# Side-chain choices in a minibinder against a Streptomyces ATPase domain protein

The starting design is a 90-residue minibinder that lays two helices against a histidine kinase/HSP90-like ATPase domain-containing protein from Streptomyces.

Target sequence, possibly a single domain: MATVSPSWNYTLHLPHDPRAPGVARGALRLMLAAHGMPELAPTAELLAAELLANSHRHTKGPYALRVRSAEPGRLRVAVWDTDPRVPPGFSDRDGPLPSLDAEDGRGLHLVRSCADAWGASVLRELGASKGGKLLWAECGNGVTKW

Starting binder: MNEKEQKKFFKKLKKLQEAFFQEMLEYFLKVKKMGSDEAMEGAKEYADANFEFFRQLLEGLKEQGFNKKYIKKAAKLLKKMEKEIEKLSQ

Predicted structure:
């Protein structure tokens, strides 16, 4: 008897391998279909692809895709990697970003442009937990633009 | 989802399971040639985490009312793949 909450989450661990982003996107598509949110797939895949590419390009370690929904029609996509350095535009302490000609033409700008919200968490090594960072982005249904 | 749509969905799931398995086989064979116990232990942890992902996905499908026969088939394939990886790790 289902009583409850539509909330769900997944973690998919990925090797540092050029094929990992494609496999992760396939998995994301299945997650969204499994939970009745297939209309979010194009946006979610774009966000995941850019976050995964950032981790793949800037770390040598493993990375993980985390996908969560706490309420219907809303989705958070996040990527953990082993590098604790937060890129410009994802820290809560950043001001306006004038990075026009830097190496950042890679797609984190696209994440900020397409997501409803975004941010980062720095993960300190704590007991058995590996350190690094989590970059995240949210999307949802029916958002009115300005 | 109707019966036709569920058959399509589970065909895609099977292809994803197979793609993951192929990548894991290649990785384990490479690690085994290295002969390092540490590398093999890392590979096992990686494999276990991803088998857990598939188990979580199958549980989510069950909670959403997907056809239990298809879920059982996917779970059986996952178990077979897990056994094959265990053989490679000795």
């Amino acid at each position: 008897m289902a009583t409850v909450s539509p909330s769900w989450n997944y973690t998919l661990h990925l090797p540092h391998d050029p094929r990992a982003p494609g496999v992760a996107r396939g998995a994301l598509r299945l997650m969204l279909a499994a939970h009745g949110m297939p209309e979010l797939a194009p946006t979610a895949e774009l966000l995941a692809a850019e976050l995964l590419a950032n981790s793949h390009r800037h770390t040598k370690g493993p990375y993980a895709l985390r996908v969560r929904s706490a309420e219907p029609g809303r989705l958070r996509v996040a990527v953990w990697d082993t590098d604790p350095r937060v890129p410009p535009g994802f820290s809560d302490r950043d001001g306006p970003l004038p990075s026009l000609d830097a190496e950042d033409g890679r797609g984190l700008h696209l994440v900020r442009s397409c997501a409803d919200a975004w941010g980062a968490s720095v993960l300190r090594e704590l007991g058995a937990s590996k350190g690094g960072k989590l970059l995240w982005a949210e999307c949802g249904n029916g958002v009115t633009k300005w | 989802m109707n019966e036709k749509e569920q058959k399509k969905f589970f065909k895609k799931l099977k292809k994803l399971q197979e793609a993951f398995f192929q990548e894991m086989l290649e990785y384990f064979l490479k690690v085994k040639k290295m002969g390092s116990d540490e590398a093999m232990e890392g590979a096992k942890e990686y494999a276990d985490a991803n088998f857990e992902f598939f188990r979580q996905l199958l549980e989510g499908l069950k909670e959403q009312g997907f056809n239990k026969k298809y879920i059982k088939k996917a779970a059986k394939l996952l178990k077979k793949m897990e056994k094959e990886i265990e053989k490679l790790s000795q």

The binder's first helix follows a helical stretch of the target from R19 to A34. Its second helix covers the target strand from Y10 to L14 and reaches target A34 and H35. All structures and outcomes here are predictions, with no laboratory measurement behind them. Each step tests one binder mutation against the baseline, the best design so far.

## Step 1: N50->S

Q: Binder N50, in the second helix, rests against target H13 and hydrogen-bonds to its backbone. What happens with serine?

A: The mutation is predicted to be neutral, and the baseline stands. Serine only grazes H13, which suggests that the hydrogen bond is dispensable.

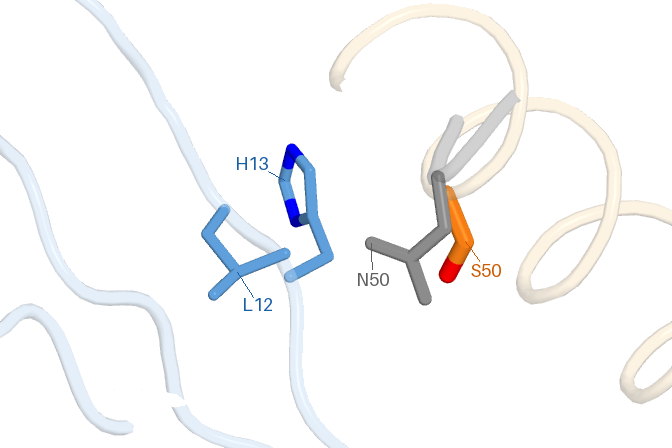
N50->S beside target L12 and H13, with the old side chain gray, the new one orange and target residues blue. Throughout, dashed lines are the polar contacts of just the one model drawn; a bond that most other predictions lack is treated as absent in the text.

## Step 2: Q56->I

Q: Binder Q56, in the second helix, lies against target Y10. How does isoleucine fare?

A: It comes out behind in the prediction, so Q56 stays. Isoleucine still meets Y10, but binder Y46 loses target L14 and binder A49 loses target H13. A beta-branched side chain may shift how the helix sits along the strand.

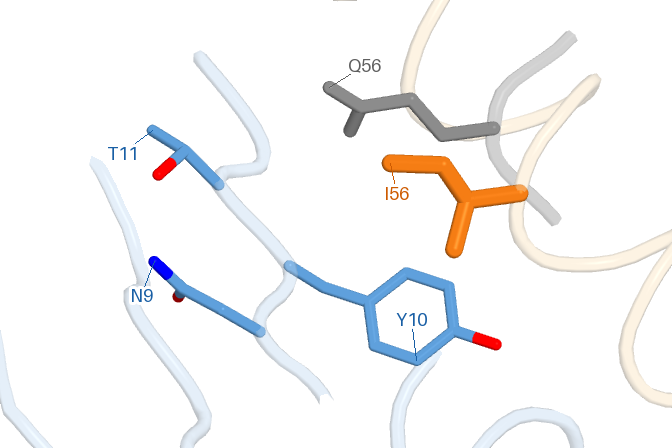
Q56->I with target N9, Y10 and T11.

## Step 3: N50->F

Q: What if binder N50, hydrogen-bonded to the backbone of target H13, becomes phenylalanine?

A: The predicted effect is negative, and N50 remains. The ring leaves H13 for target V23. Since serine gives up the same hydrogen bond harmlessly, bulk is the likelier problem.

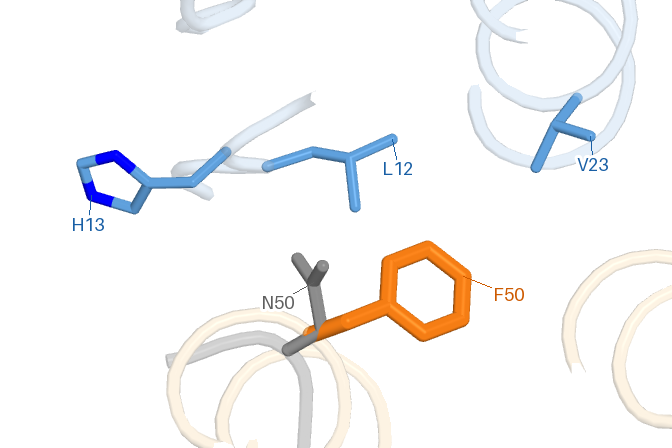
N50->F with target L12, H13 and V23.

## Step 4: L57->F

Q: Binder L57, in the second helix, contacts target Y10. What does phenylalanine do here?

A: The design is far more likely to bind, by the model, and becomes the baseline. F57 keeps Y10 and adds target L30, M31 and A34, probably filling a hydrophobic gap between strand and helix that leucine cannot span. Elsewhere, binder E23 gains target P15 and A20, while binder F53, Q56 and L61 lose target A27, Y10 and A34, respectively.

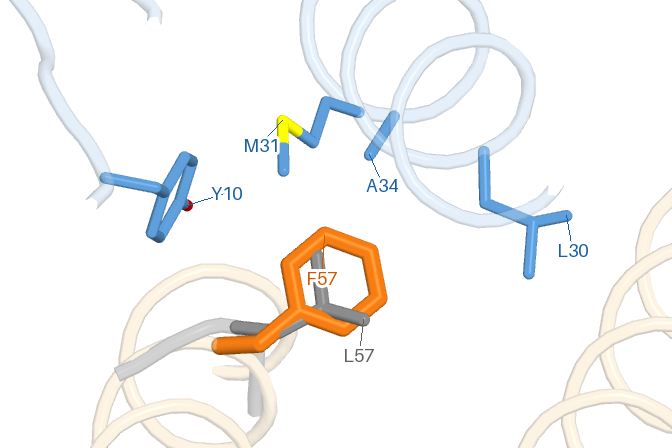
L57->F with target Y10, L30, M31 and A34.

## Step 5: Q64->T

Q: Binder Q64, late in the second helix, leans on target H35. How does threonine compare?

A: It comes out far behind in the prediction and is dropped. Threonine only brushes target A34 and H35. Distant contacts shift too: binder E23 trades target P15 and A20 for R19, and binder N50 no longer nestles against target H13. Beta branching may disturb the helix end and the binder's seating.

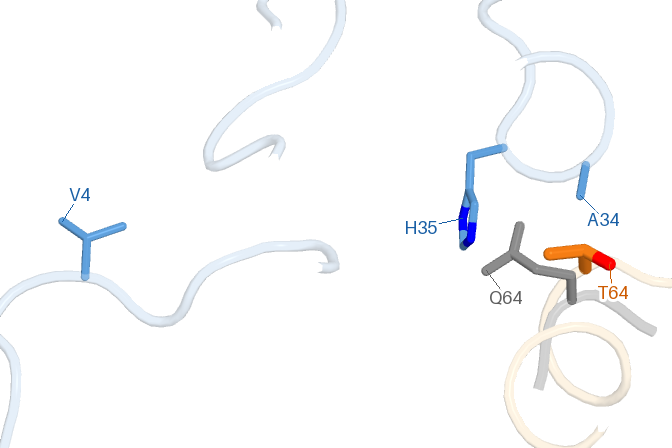
Q64->T with target V4, A34 and H35.

## Step 6: F9->W

Q: Binder F9, in the first helix, covers target L30, A33 and A34. What follows from tryptophan?

A: This is predicted to be strongly deleterious, so F9 stays. Tryptophan keeps L30 and A34 and hydrogen-bonds to the L30 backbone, but it loses A33, and binder F57 loses A34. The larger ring may crowd this patch.

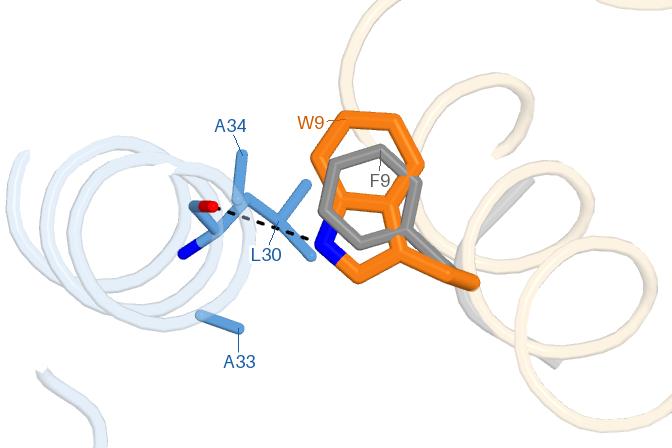
F9->W with target L30, A33 and A34.

## Step 7: L13->R

Q: Binder L13, in the first helix, sits against target L30. What is the effect of arginine?

A: By the model, the design is less likely to bind, and L13 is retained. Arginine hardly reaches L30. Binder F20 gains target L12 and V23, but binder E23 and N50 lose contacts. A charged group is probably a poor neighbor for this hydrophobic surface.

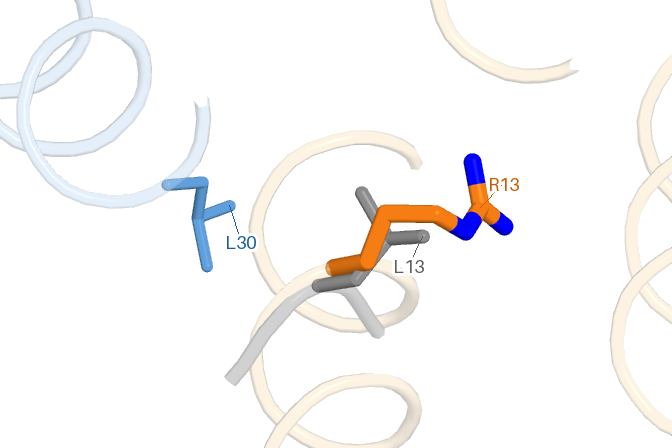
L13->R with target L30.

## Step 8: Q64->A

Q: Suppose binder Q64, next to target H35, is trimmed to alanine. What results?

A: The predicted effect is negative, leaving the baseline unchanged. Alanine contacts target T3 and V4 instead of H35, and binder F66 picks up target A2. These contacts with the target's N-terminal end may be a poor substitute for the earlier arrangement.

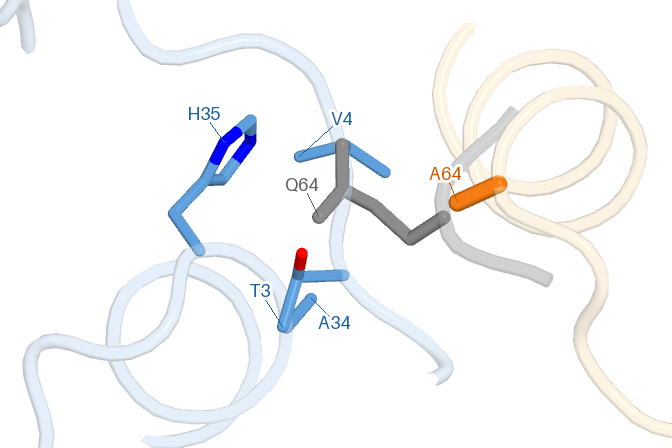
Q64->A with target T3, V4, A34 and H35.

## Step 9: E23->F

Q: Binder E23, in the first helix, touches target P15, D17 and A20, hydrogen-bonding to the A20 backbone and lying near the like charge of D17. How does phenylalanine fare?

A: It comes out ahead in the prediction and joins F57 in the baseline. The ring contacts target P15, D17, R19, A20 and V23. Removing repulsion and covering more surface probably outweigh the lost hydrogen bond. Binder K12, A19 and F20 also gain target L30, V23 and L12, respectively, while binder L16 loses target V23 and G26.

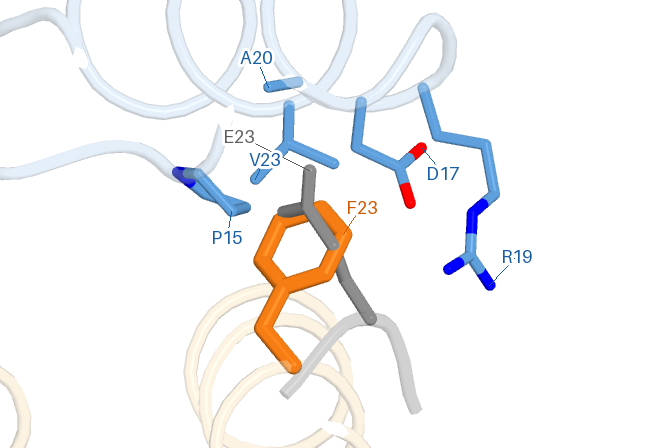
E23->F with target P15, D17, R19, A20 and V23.

## Step 10: E26->Y

Q: Binder E26, in the first helix, forms a salt bridge with target R19 close to the negatively charged target D17. What does tyrosine do?

A: The prediction is about level, so E26 stays. Tyrosine finds no lasting contact with the target. The lost attraction and relieved repulsion may roughly cancel.

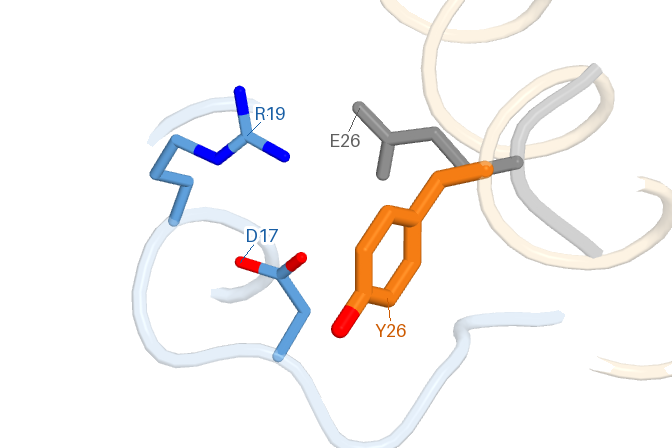
E26->Y with target D17 and R19.

## Step 11: K12->L

Q: Binder K12, in the first helix, lies alongside target L30. What happens with leucine?

A: The mutation is predicted to be neutral and is not kept. Leucine makes the same contact, which the hydrocarbon portion of lysine may already serve adequately.

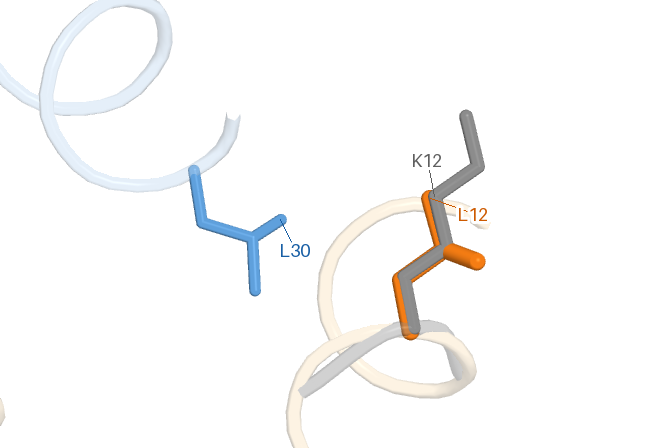
K12->L with target L30.

## Step 12: F20->V

Q: Binder F20, in the first helix, meets target L12, L14 and V23. How does valine compare?

A: The design is about as likely to bind, by the model, and F20 remains. Valine only skims target L12 and V23. Binder K12 loses target L30, and binder Q56 loses a hydrogen bond to target N9. New contacts from binder F53 to target T11 and from binder L61 to target A34 may compensate.

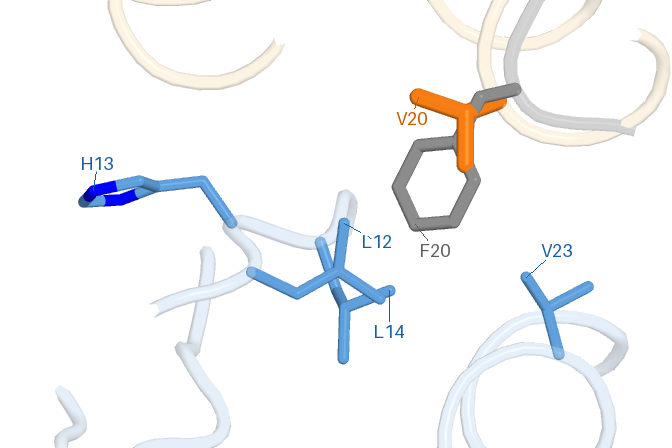
F20->V with target L12, H13, L14 and V23.

## Step 13: F53->M

Q: Binder F53, in the second helix, presses against target Y10, L12 and M31. What if it becomes methionine?

A: The predicted effect is negligible, and the baseline holds. Methionine makes only glancing contact with those residues and target T11. Binder Y46 loses target P15, and binder Q56 loses its bond to target N9. The contacts do not explain why this costs so little.

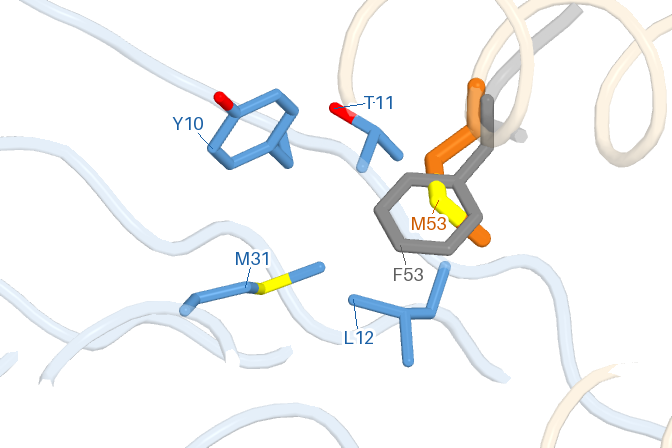
F53->M with target Y10, T11, L12 and M31.

## Step 14: Q56->N

Q: In the current baseline, binder Q56 touches target Y10 and hydrogen-bonds to the backbone of target N9. What does asparagine change?

A: It comes out roughly even in the prediction, so Q56 stays. Asparagine keeps Y10 without the hydrogen bond. Given the isoleucine result, polarity or the absence of beta branching may matter more than that bond.

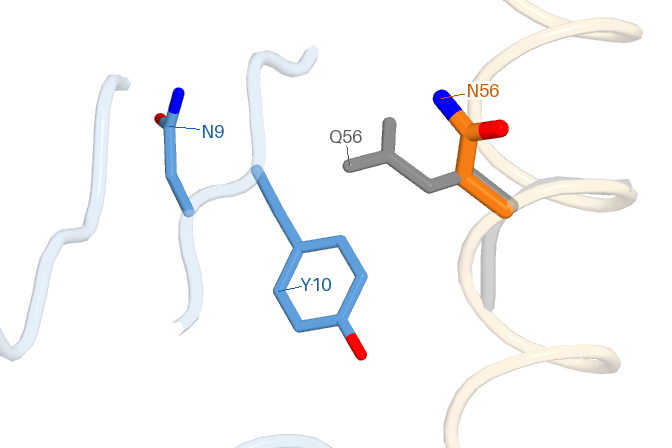
Q56->N with target N9 and Y10.

## Step 15: Q64->A

Q: Binder Q64 still contacts target H35. How does alanine fare now that the baseline carries F23?

A: This time it is predicted to be neutral, and Q64 is retained. Alanine has no steady target partner. The H35 contact therefore seems inessential here, and the earlier penalties may reflect accompanying rearrangements.

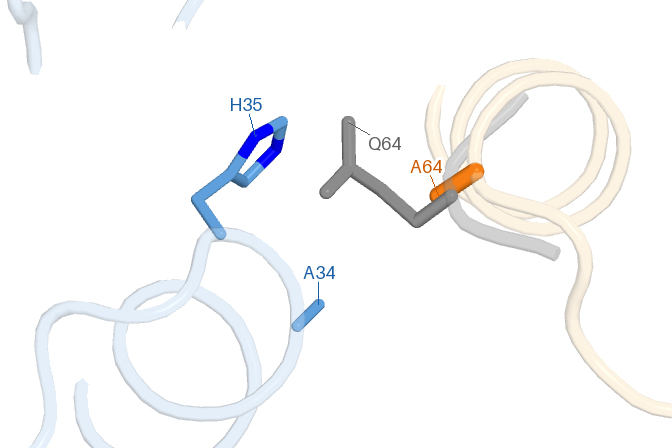
Q64->A with target A34 and H35.

## Step 16: K12->Q

Q: What happens when binder K12, beside target L30, becomes glutamine?

A: Predicted binding hardly changes, and K12 stays. Glutamine keeps L30, and binder L61 gains target A34. Charged, polar and nonpolar side chains fare alike, suggesting a permissive position.

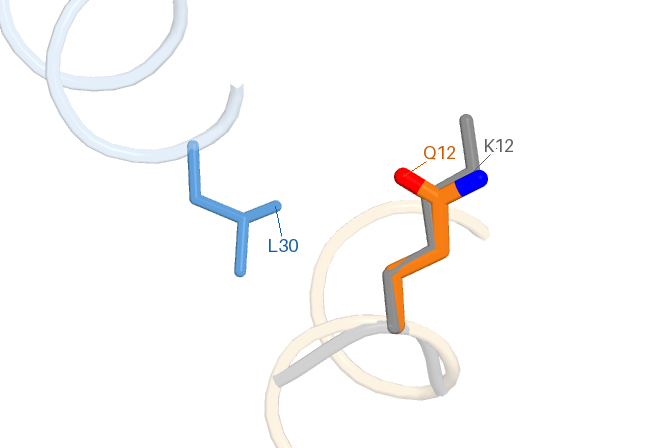
K12->Q with target L30.

## Step 17: E26->L

Q: Binder E26 pairs with target R19 near target D17. What is the effect of leucine?

A: The model puts it neither ahead nor behind, so E26 remains. Leucine makes only slight contact with R19. As with tyrosine, the result suggests that the salt bridge brings little net benefit.

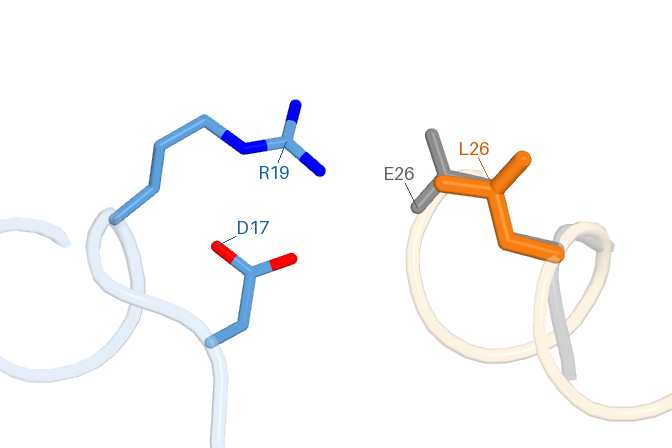
E26->L with target D17 and R19.

## The design with L57->F/E23->F

The best design overall carries L57->F/E23->F. By the model, it is far more likely to bind than the start, and its interface is predicted with confidence.

Final binder: MNEKEQKKFFKKLKKLQEAFFQFMLEYFLKVKKMGSDEAMEGAKEYADANFEFFRQFLEGLKEQGFNKKYIKKAAKLLKKMEKEIEKLSQ

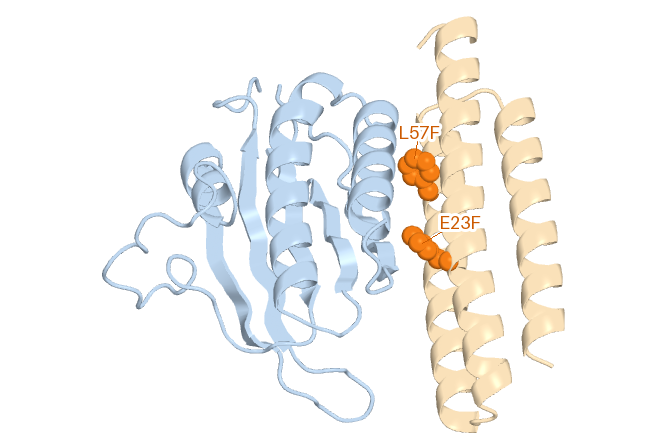
The final complex, with the target pale blue, the binder pale orange and the L57->F/E23->F side chains as orange spheres.

## What this target wants from a binder

The predictions favor phenylalanine at binder position 57, bridging target Y10 and the helical patch of L30, M31 and A34. They also favor it at binder position 23, covering the surface around target P15 and A20 without a negative charge beside D17. Near target L30, they prefer binder F9 to the larger tryptophan and binder L13 to the charged arginine.

Along the target strand, the predictions favor a small polar residue at binder position 50 and an amide at 56, and disfavor phenylalanine at 50 and isoleucine at 56. Glutamine is the safest choice tried at binder position 64, where threonine is costly and alanine's effect depends on the baseline.

Binder positions 12, 20, 26 and 53 tolerate the single mutations tried. Overall, the predictions reward well-fitted hydrophobic contact more than any individual hydrogen bond or salt bridge.